# Side-chain swaps in a nanobody against a peptidase C39 domain-containing protein

The starting design was a 124-residue nanobody, modelled against a loop of a peptidase C39 domain-containing protein from Chloroflexota.

Target sequence: MKLSVTHFRQQQPYTCLVTCVRMILAYAGQDHTEDELSNAFNTIPMWGTQPEAVISGLETLGYHGLWFENAGLERLFDLLNHGWPVIVFLRAADLPHGHTGIHAIVIIGIEGNDILYLDPTVEKELHLDIPLFLVAWANLGNQGMVAWI

Starting nanobody: QVQLQESGGGLVQTGGSLRLSCKASGRFFRLSDMAWSRQAPGKQREFVASISLSGDTTYYSGSVKGRFTVSRDNAKETVYLQMNDLKPEDSAVYYCAANRLEDDDPSGFGKIYWGRGTQVTVSS

Predicted starting complex, target first:
Amino acid sequence: MKLSVTHFRQQQPYTCLVTCVRMILAYAGQDHTEDELSNAFNTIPMWGTQPEAVISGLETLGYHGLWFENAGLERLFDLLNHGWPVIVFLRAADLPHGHTGIHAIVIIGIEGNDILYLDPTVEKELHLDIPLFLVAWANLGNQGMVAWI
Amino acid sequence: QVQLQESGGGLVQTGGSLRLSCKASGRFFRLSDMAWSRQAPGKQREFVASISLSGDTTYYSGSVKGRFTVSRDNAKETVYLQMNDLKPEDSAVYYCAANRLEDDDPSGFGKIYWGRGTQVTVSS
Repeated sequence: MKLSVTHFRQQQPYTCLVTCVRMILAYAGQDHTEDELSNAFNTIPMWGTQPEAVISGLETLGYHGLWFENAGLERLFDLLNHGWPVIVFLRAADLPHGHTGIHAIVIIGIEGNDILYLDPTVEKELHLDIPLFLVAWANLGNQGMVAWI
Repeated sequence: QVQLQESGGGLVQTGGSLRLSCKASGRFFRLSDMAWSRQAPGKQREFVASISLSGDTTYYSGSVKGRFTVSRDNAKETVYLQMNDLKPEDSAVYYCAANRLEDDDPSGFGKIYWGRGTQVTVSS
């Protein structure tokens, strides 16, 4: 199954999480620019954006968010099946095209033995083998984030 | 641990100037990349300015660029925000922040230390 999430590319090297939230909000019918969300989430150049600042910024914008840890594939599947794209955090180096540092991506589906995702650094939908994804996800504590109206 | 203490806030008229200071202290204190953010009543905390550990690299929000200057004195463990040509929309609590990429956060995001804030009020 796959959710129809519009892909956005991050405009700054430190805005991966902001861009992931932008994609999730657009999926929920709420259109925002990266600059608007960066301001709302207190993004600091080169420092990036703290997940707790996203949660508080979403509340100030009139939305809701949940930042969670220690999740499993079952939780991810449940969220996707209920129509919720999921932001996950992992080391960029654990992705086939990855760079260095902590990175955020948007999980949009599971098909066969693949996780389907959108990465703010590239222009296309990507896949990752589920076992490889689970290792990468576990390296940062199986963290995820969802947002809703 | 790092403790940050802002000072220099107050009441000033439109067009006036203020200089904020943020002194860092703590048992294992090291100066890090430093930033200023601000929060007006009913608004989100927003980025104002940041400065690298060396002092060579600075960033400013568009709303303050050209009017505010961030600087630091590492020997005094202090960062400054010089605020010129102040406007009523600059009224806020100003917070100092330090970015410590330390090992005590299991999420891996590092730990940002925030000061208690200093009030700046710009009257028209």

Target Trp47 lay against nanobody Asp33 and Ala35 of CDR1 and Ala97, Asn99 and Ile112 of CDR3. Framework residues and CDR2 Tyr59 met the preceding target stretch, Asn42 to Met46, while CDR3 Phe109 reached target Pro51, Phe89 and Ile102. Numbering is sequential along each chain and follows no antibody scheme.

All structures and outcomes here are model predictions, so experiments might show something different. Each step applied its swaps to the nanobody that was the best design so far.

## Step 1: D33E, D104Y, I112V

The predicted effect of D33E, D104Y and I112V was strongly negative. Nanobody Asp33 and Ile112 had both rested on target Trp47, with Ile112 also reaching target Gln50, whereas Asp104 had no consistent partner. The variant could not be placed reliably, so no new contacts were available to explain the loss.

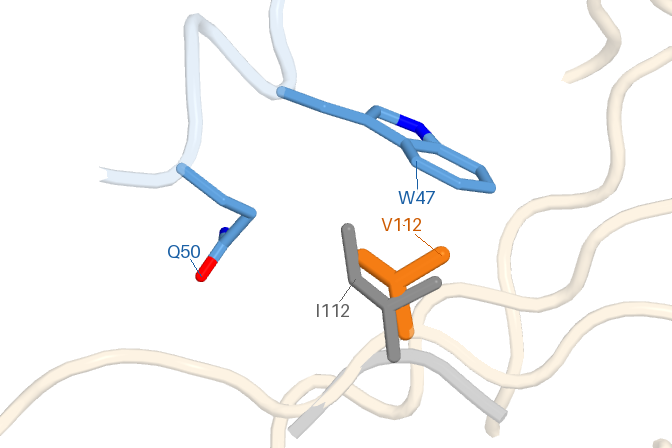
The I112V swap beside target Trp47 and Gln50, with the old side chain gray, the new one orange and target residues blue. These views use one predicted model apiece and draw its polar contacts as dashes; the discussion ignores those that don't recur across predictions.

## Step 2: Y59M, F109Y

With Y59M and F109Y, the design ranked far lower than the start. Nanobody Tyr59 had covered target Pro45 and Met46, and Phe109 had occupied a nonpolar patch. No dependable pose emerged. Removing one aromatic ring and adding a polar hydroxyl to another may have unsettled both sites.

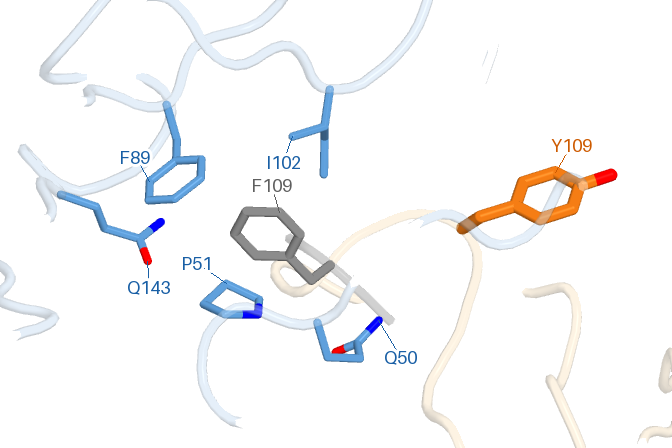
F109Y, with the variant laid onto the earlier pose, among target Gln50, Pro51, Phe89, Ile102 and Gln143.

## Step 3: D33S, F109Y

Predicted affinity decreased with D33S and F109Y. Nanobody Ser33 stayed against target Trp47 and added a hydrogen bond to it, and the framework gained contacts with target Thr60 and Ile44. However, nanobody Tyr109 left target Phe89 and only grazed Gln50, Pro51 and Ile102, suggesting that lost hydrophobic packing outweighed these gains.

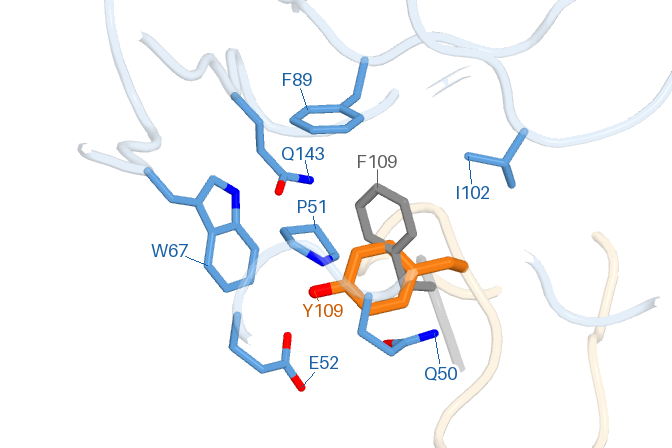
F109Y with target Gln50, Pro51, Trp67, Phe89, Ile102 and nearby residues.

## Step 4: S107N, G108I, I112V

The swaps S107N, G108I and I112V were expected to hurt. Nanobody residue 107 lost its faint contacts with target Ile102 and Leu140, and the bulkier Ile108 still only skimmed Ile102. Nanobody Val112 kept target Trp47 and Gln50, and new contacts formed elsewhere, so the interface offered no clear explanation.

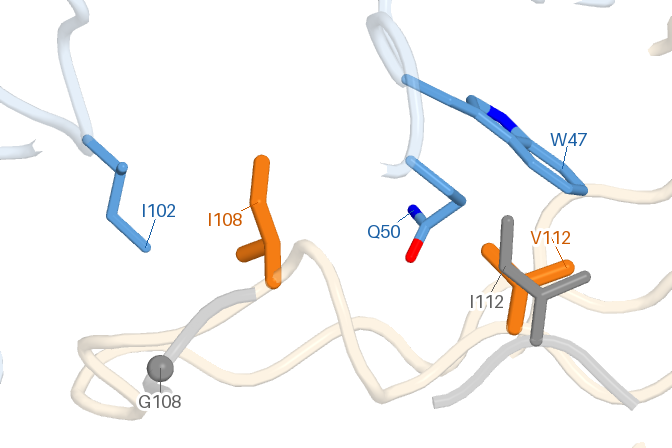
I112V and G108I beside target Trp47, Gln50 and Ile102.

## Step 5: D33R, Y59V, S107N

Together, D33R, Y59V and S107N were predicted to be damaging. Nanobody Arg33 gained a hydrogen bond to the backbone of target Met46, but the short Val59 no longer reached that methionine. Framework Phe47 also lost its backbone hydrogen bond to target Asn42. These losses may have mattered more than the gains, which included contacts from nanobody Gly110 and Trp114.

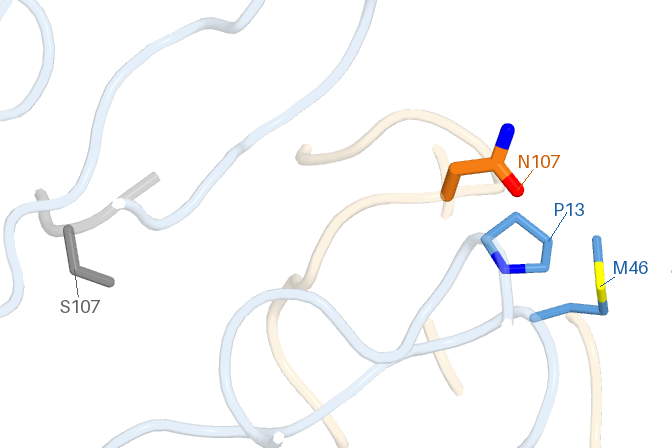
S107N, with the old binder laid onto the new pose, and target Pro13 and Met46.

## Step 6: D33V, S107T

Combining D33V with S107T decreased predicted affinity sharply. Nanobody Asp33 had flanked target Trp47, while Ser107 had brushed target Ile102, Leu140 and Gln143. Both replacements branch close to the backbone, which can restrict a loop, but without a trustworthy pose the cause remained open.

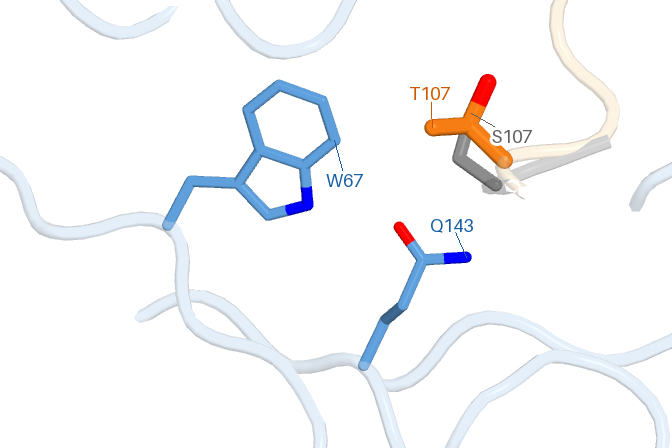
S107T near target Trp67 and Gln143.

## Step 7: S107R, F109L

The variant carrying S107R and F109L ranked lower than the start. Nanobody Leu109 kept target Pro51 and made a backbone hydrogen bond to target Gln50, but lost Phe89 and Ile102. Leucine was probably too small to span the patch. Nanobody Arg107 made only glancing contact with target Glu69 and Gln143.

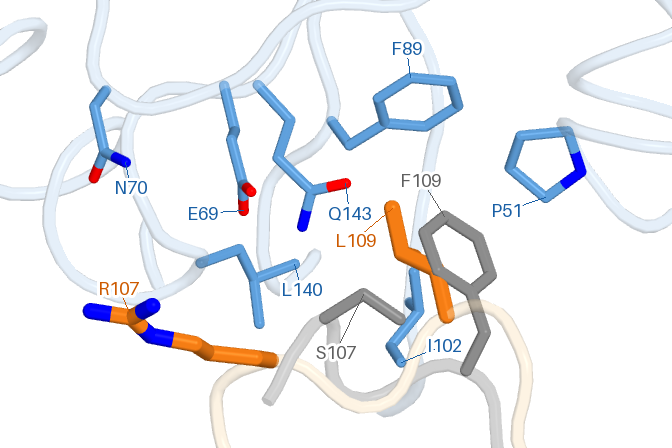
F109L and S107R with target residues including Pro51, Glu69, Phe89, Ile102 and Gln143.

## Step 8: R100Y, S107G

R100Y and S107G had a negative predicted effect, leaving the start as the best design so far. Nanobody position 100 had no stable target contact before or after, and Gly107 lost only a marginal one with target Ile102. The contacts explained little, although glycine may have loosened CDR3.

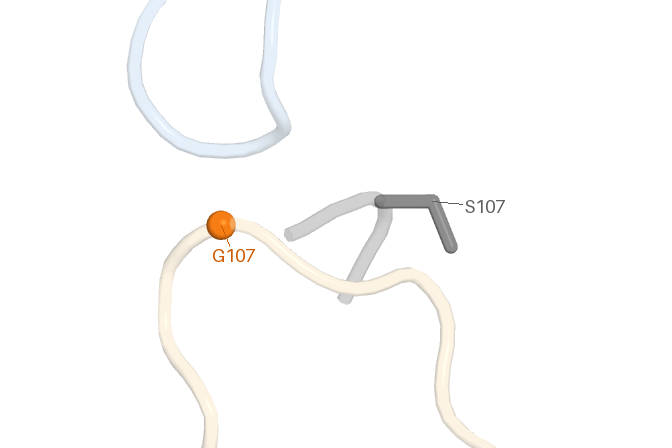
S107G, with the old binder laid onto the new pose and no target residue close enough to draw.

## Step 9: S50N, I112F

Predicted affinity increased with S50N and I112F, and both were carried forward. Where nanobody Ser50 had hardly reached target Ile44, Asn50 packed against it and hydrogen-bonded to the backbone of target Pro45. The larger Phe112 added target Ile44 while keeping Trp47 and Gln50, and the backbone of nanobody Gly110 bonded to Gln50. Closer enclosure of Ile44 plausibly helped, though neither swap was tested alone.

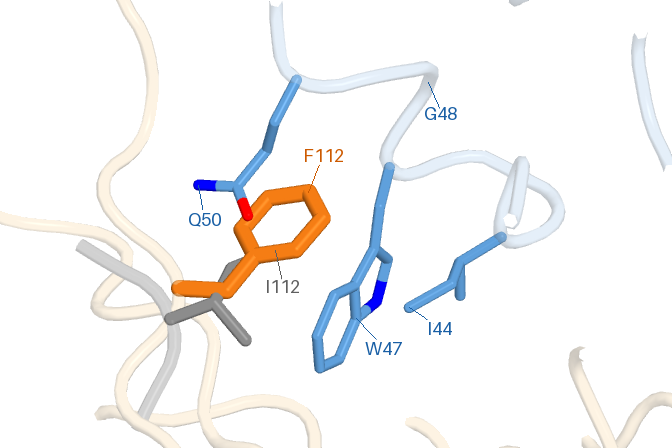
I112F beside target Ile44, Trp47, Gly48 and Gln50.

## Step 10: D33E, S107T

Added to the step 9 design, D33E and S107T were expected to hurt and were dropped. Nanobody Glu33 gained a hydrogen bond to target Trp47, but Thr107 lacked the backbone bond that Ser107 by then made to target Gln143. Framework Ser37 and Phe47 also lost their hydrogen bonds to target Asn42, suggesting a cost spread across the interface.

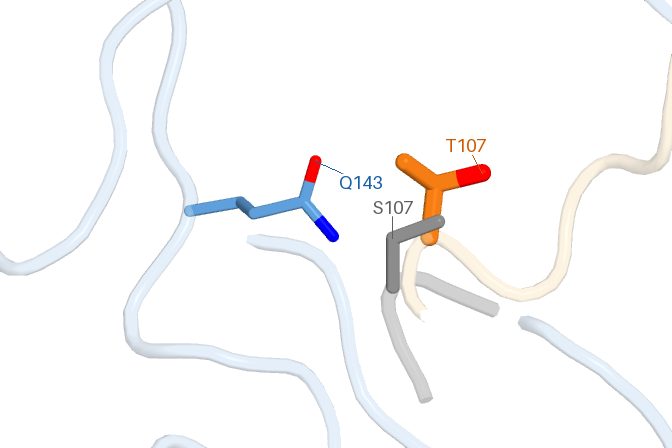
S107T next to target Gln143.

## Step 11: L101R, G110Q

With L101R and G110Q, the variant ranked higher and became the best design so far. Nanobody position 101 still had no lasting target contact, and Gln110 preserved glycine's backbone hydrogen bond to target Gln50. Framework Gln44 newly met target Ser56 and Gly57, but contacts at the swapped positions did not account for the improvement.

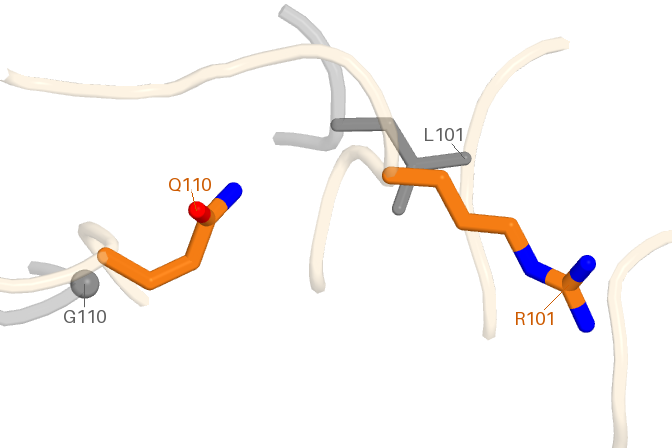
G110Q and L101R, with no target residue near enough to be shown.

## Step 12: N99H, D104Y, S107T

The set N99H, D104Y and S107T was predicted to be advantageous and was retained. Nanobody His99 lay against target Trp47 as asparagine had, and Tyr104 found no regular partner. Nanobody Thr107 kept the backbone bond to target Gln143 and added packing against target Trp67. Its extra methyl group may have contributed, but S107T had also appeared in lower-ranked variants, so any benefit probably depended on the surrounding sequence.

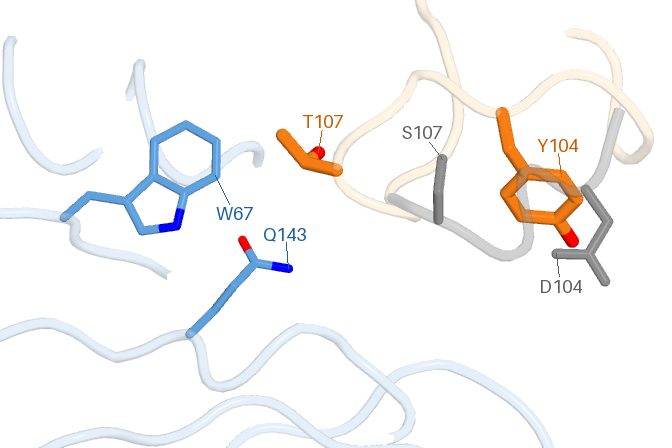
S107T and D104Y, with the old binder laid onto the new pose, and target Trp67 and Gln143.

## Step 13: A35D, G108N

A35D and G108N ranked far lower than the step 12 design. Nanobody Ala35 had nestled against target Ile44 and Trp47, whereas Gly108 had lightly touched target Ile102 and Leu140. The variant's placement was uncertain, but burying a carboxylate against nonpolar side chains would likely be costly.

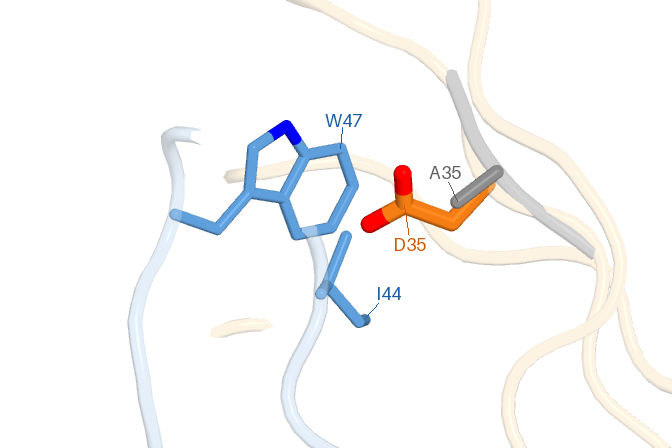
A35D, with the variant laid onto the earlier pose, beside target Ile44 and Trp47.

## Step 14: Y59L, F109Y

Predicted affinity decreased greatly with Y59L and F109Y. Nanobody Leu59 only grazed target Pro45 and Met46, and Tyr109 kept target Pro51, Phe89 and Ile102 but lost Trp67, which Phe109 had come to contact. Nanobody Thr107 also lost its hold on target Trp67 and Gln143, and Asn50 its packing on target Ile44, which suggested a broadly loosened fit.

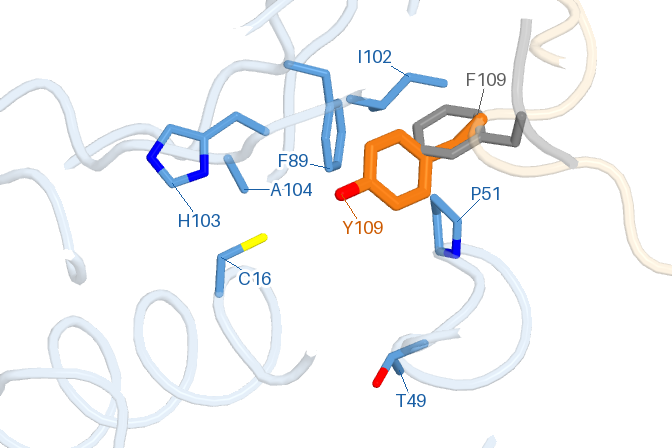
F109Y among target residues including Thr49, Pro51, Phe89, Ile102 and His103.

## Step 15: A35D, F109V

Pairing A35D with F109V was predicted to be severely damaging. Nanobody Ala35 had faced target Ile44 and Trp47, and Phe109 had bridged target Pro51, Trp67, Phe89 and Ile102. No reliable complex was obtained. Either the added charge or the missing ring could have disrupted these hydrophobic contacts.

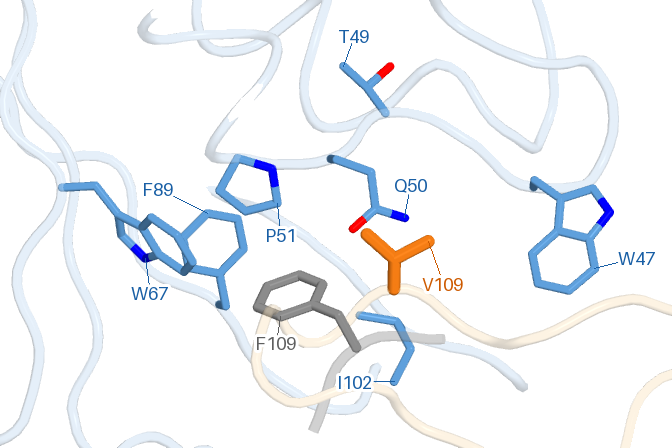
F109V with target Trp47, Pro51, Trp67, Phe89, Ile102 and their neighbours.

## Step 16: F109K, F112M

F109K and F112M were expected to hurt substantially. They removed the nanobody rings facing the target's Phe89 patch and its Ile44, Trp47 and Gln50, and left the binding mode unresolved. Charged lysine presumably suited the nonpolar patch poorly, while methionine's share could not be separated.

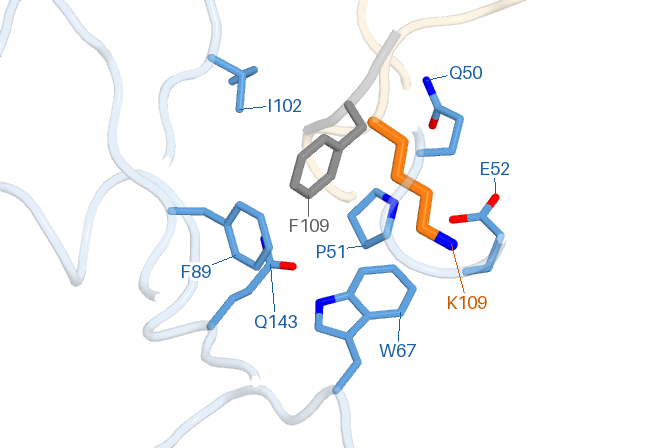
F109K amid target residues including Pro51, Glu52, Trp67, Phe89 and Ile102.

## Step 17: Y59R, H99Y, F109L

For Y59R, H99Y and F109L, the predicted effect was large and negative. Nanobody Tyr59 had covered target Pro45 and Met46, His99 had bordered target Trp47, and Phe109 had filled the hydrophobic patch. With all three sites altered and no credible pose, the loss could not be assigned to one swap.

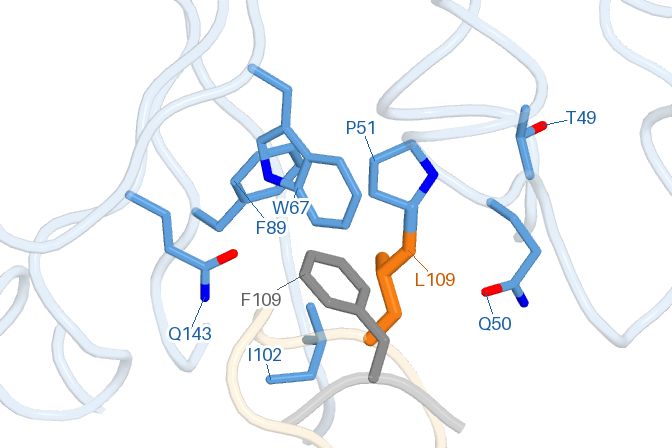
F109L with target Gln50, Pro51, Trp67, Phe89, Ile102 and adjacent residues.

## What the predictions favor for this target

The best design overall came from step 12 and carried S50N, N99H, L101R, D104Y, S107T, G110Q and I112F. It ranked far higher than the start, with a confidently predicted interface.

Final nanobody: QVQLQESGGGLVQTGGSLRLSCKASGRFFRLSDMAWSRQAPGKQREFVANISLSGDTTYYSGSVKGRFTVSRDNAKETVYLQMNDLKPEDSAVYYCAAHRREDYDPTGFQKFYWGRGTQVTVSS

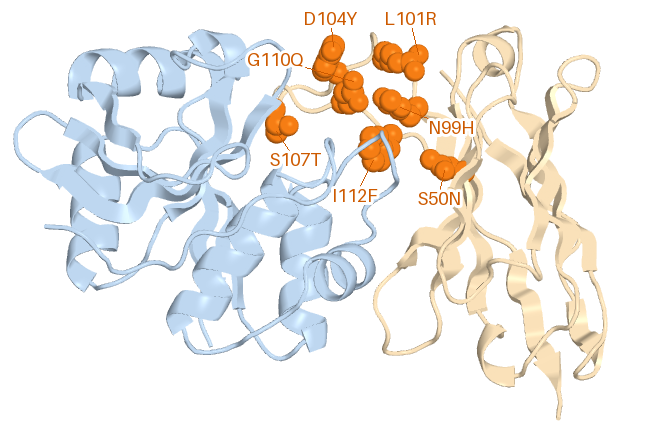
The whole final complex, with the target pale blue, the binder pale orange and side chains that differ from the start as orange spheres.

The predictions favor a binder that encloses target Ile44 and Trp47, using small Ala35 and Ala97 alongside Asp33, His99 and aromatic Phe47, Phe112 and Trp114. They also favor binder Tyr59 over target Pro45 and Met46, and an unsubstituted phenyl ring at binder position 109 against target Pro51, Trp67, Phe89 and Ile102. Hydrogen bonds complete the fit, from binder Ser37 and the Phe47 backbone to target Asn42, from binder Asn50 to the target Pro45 backbone, and from the binder Thr107 backbone to target Gln143.

On the binder, the predictions argue against aspartate at 35, valine or methionine at 112, and replacing Asp33, Tyr59 or Phe109, even where a new hydrogen bond results. Because every swap was tested alongside others, these preferences remain inferences from recurring patterns.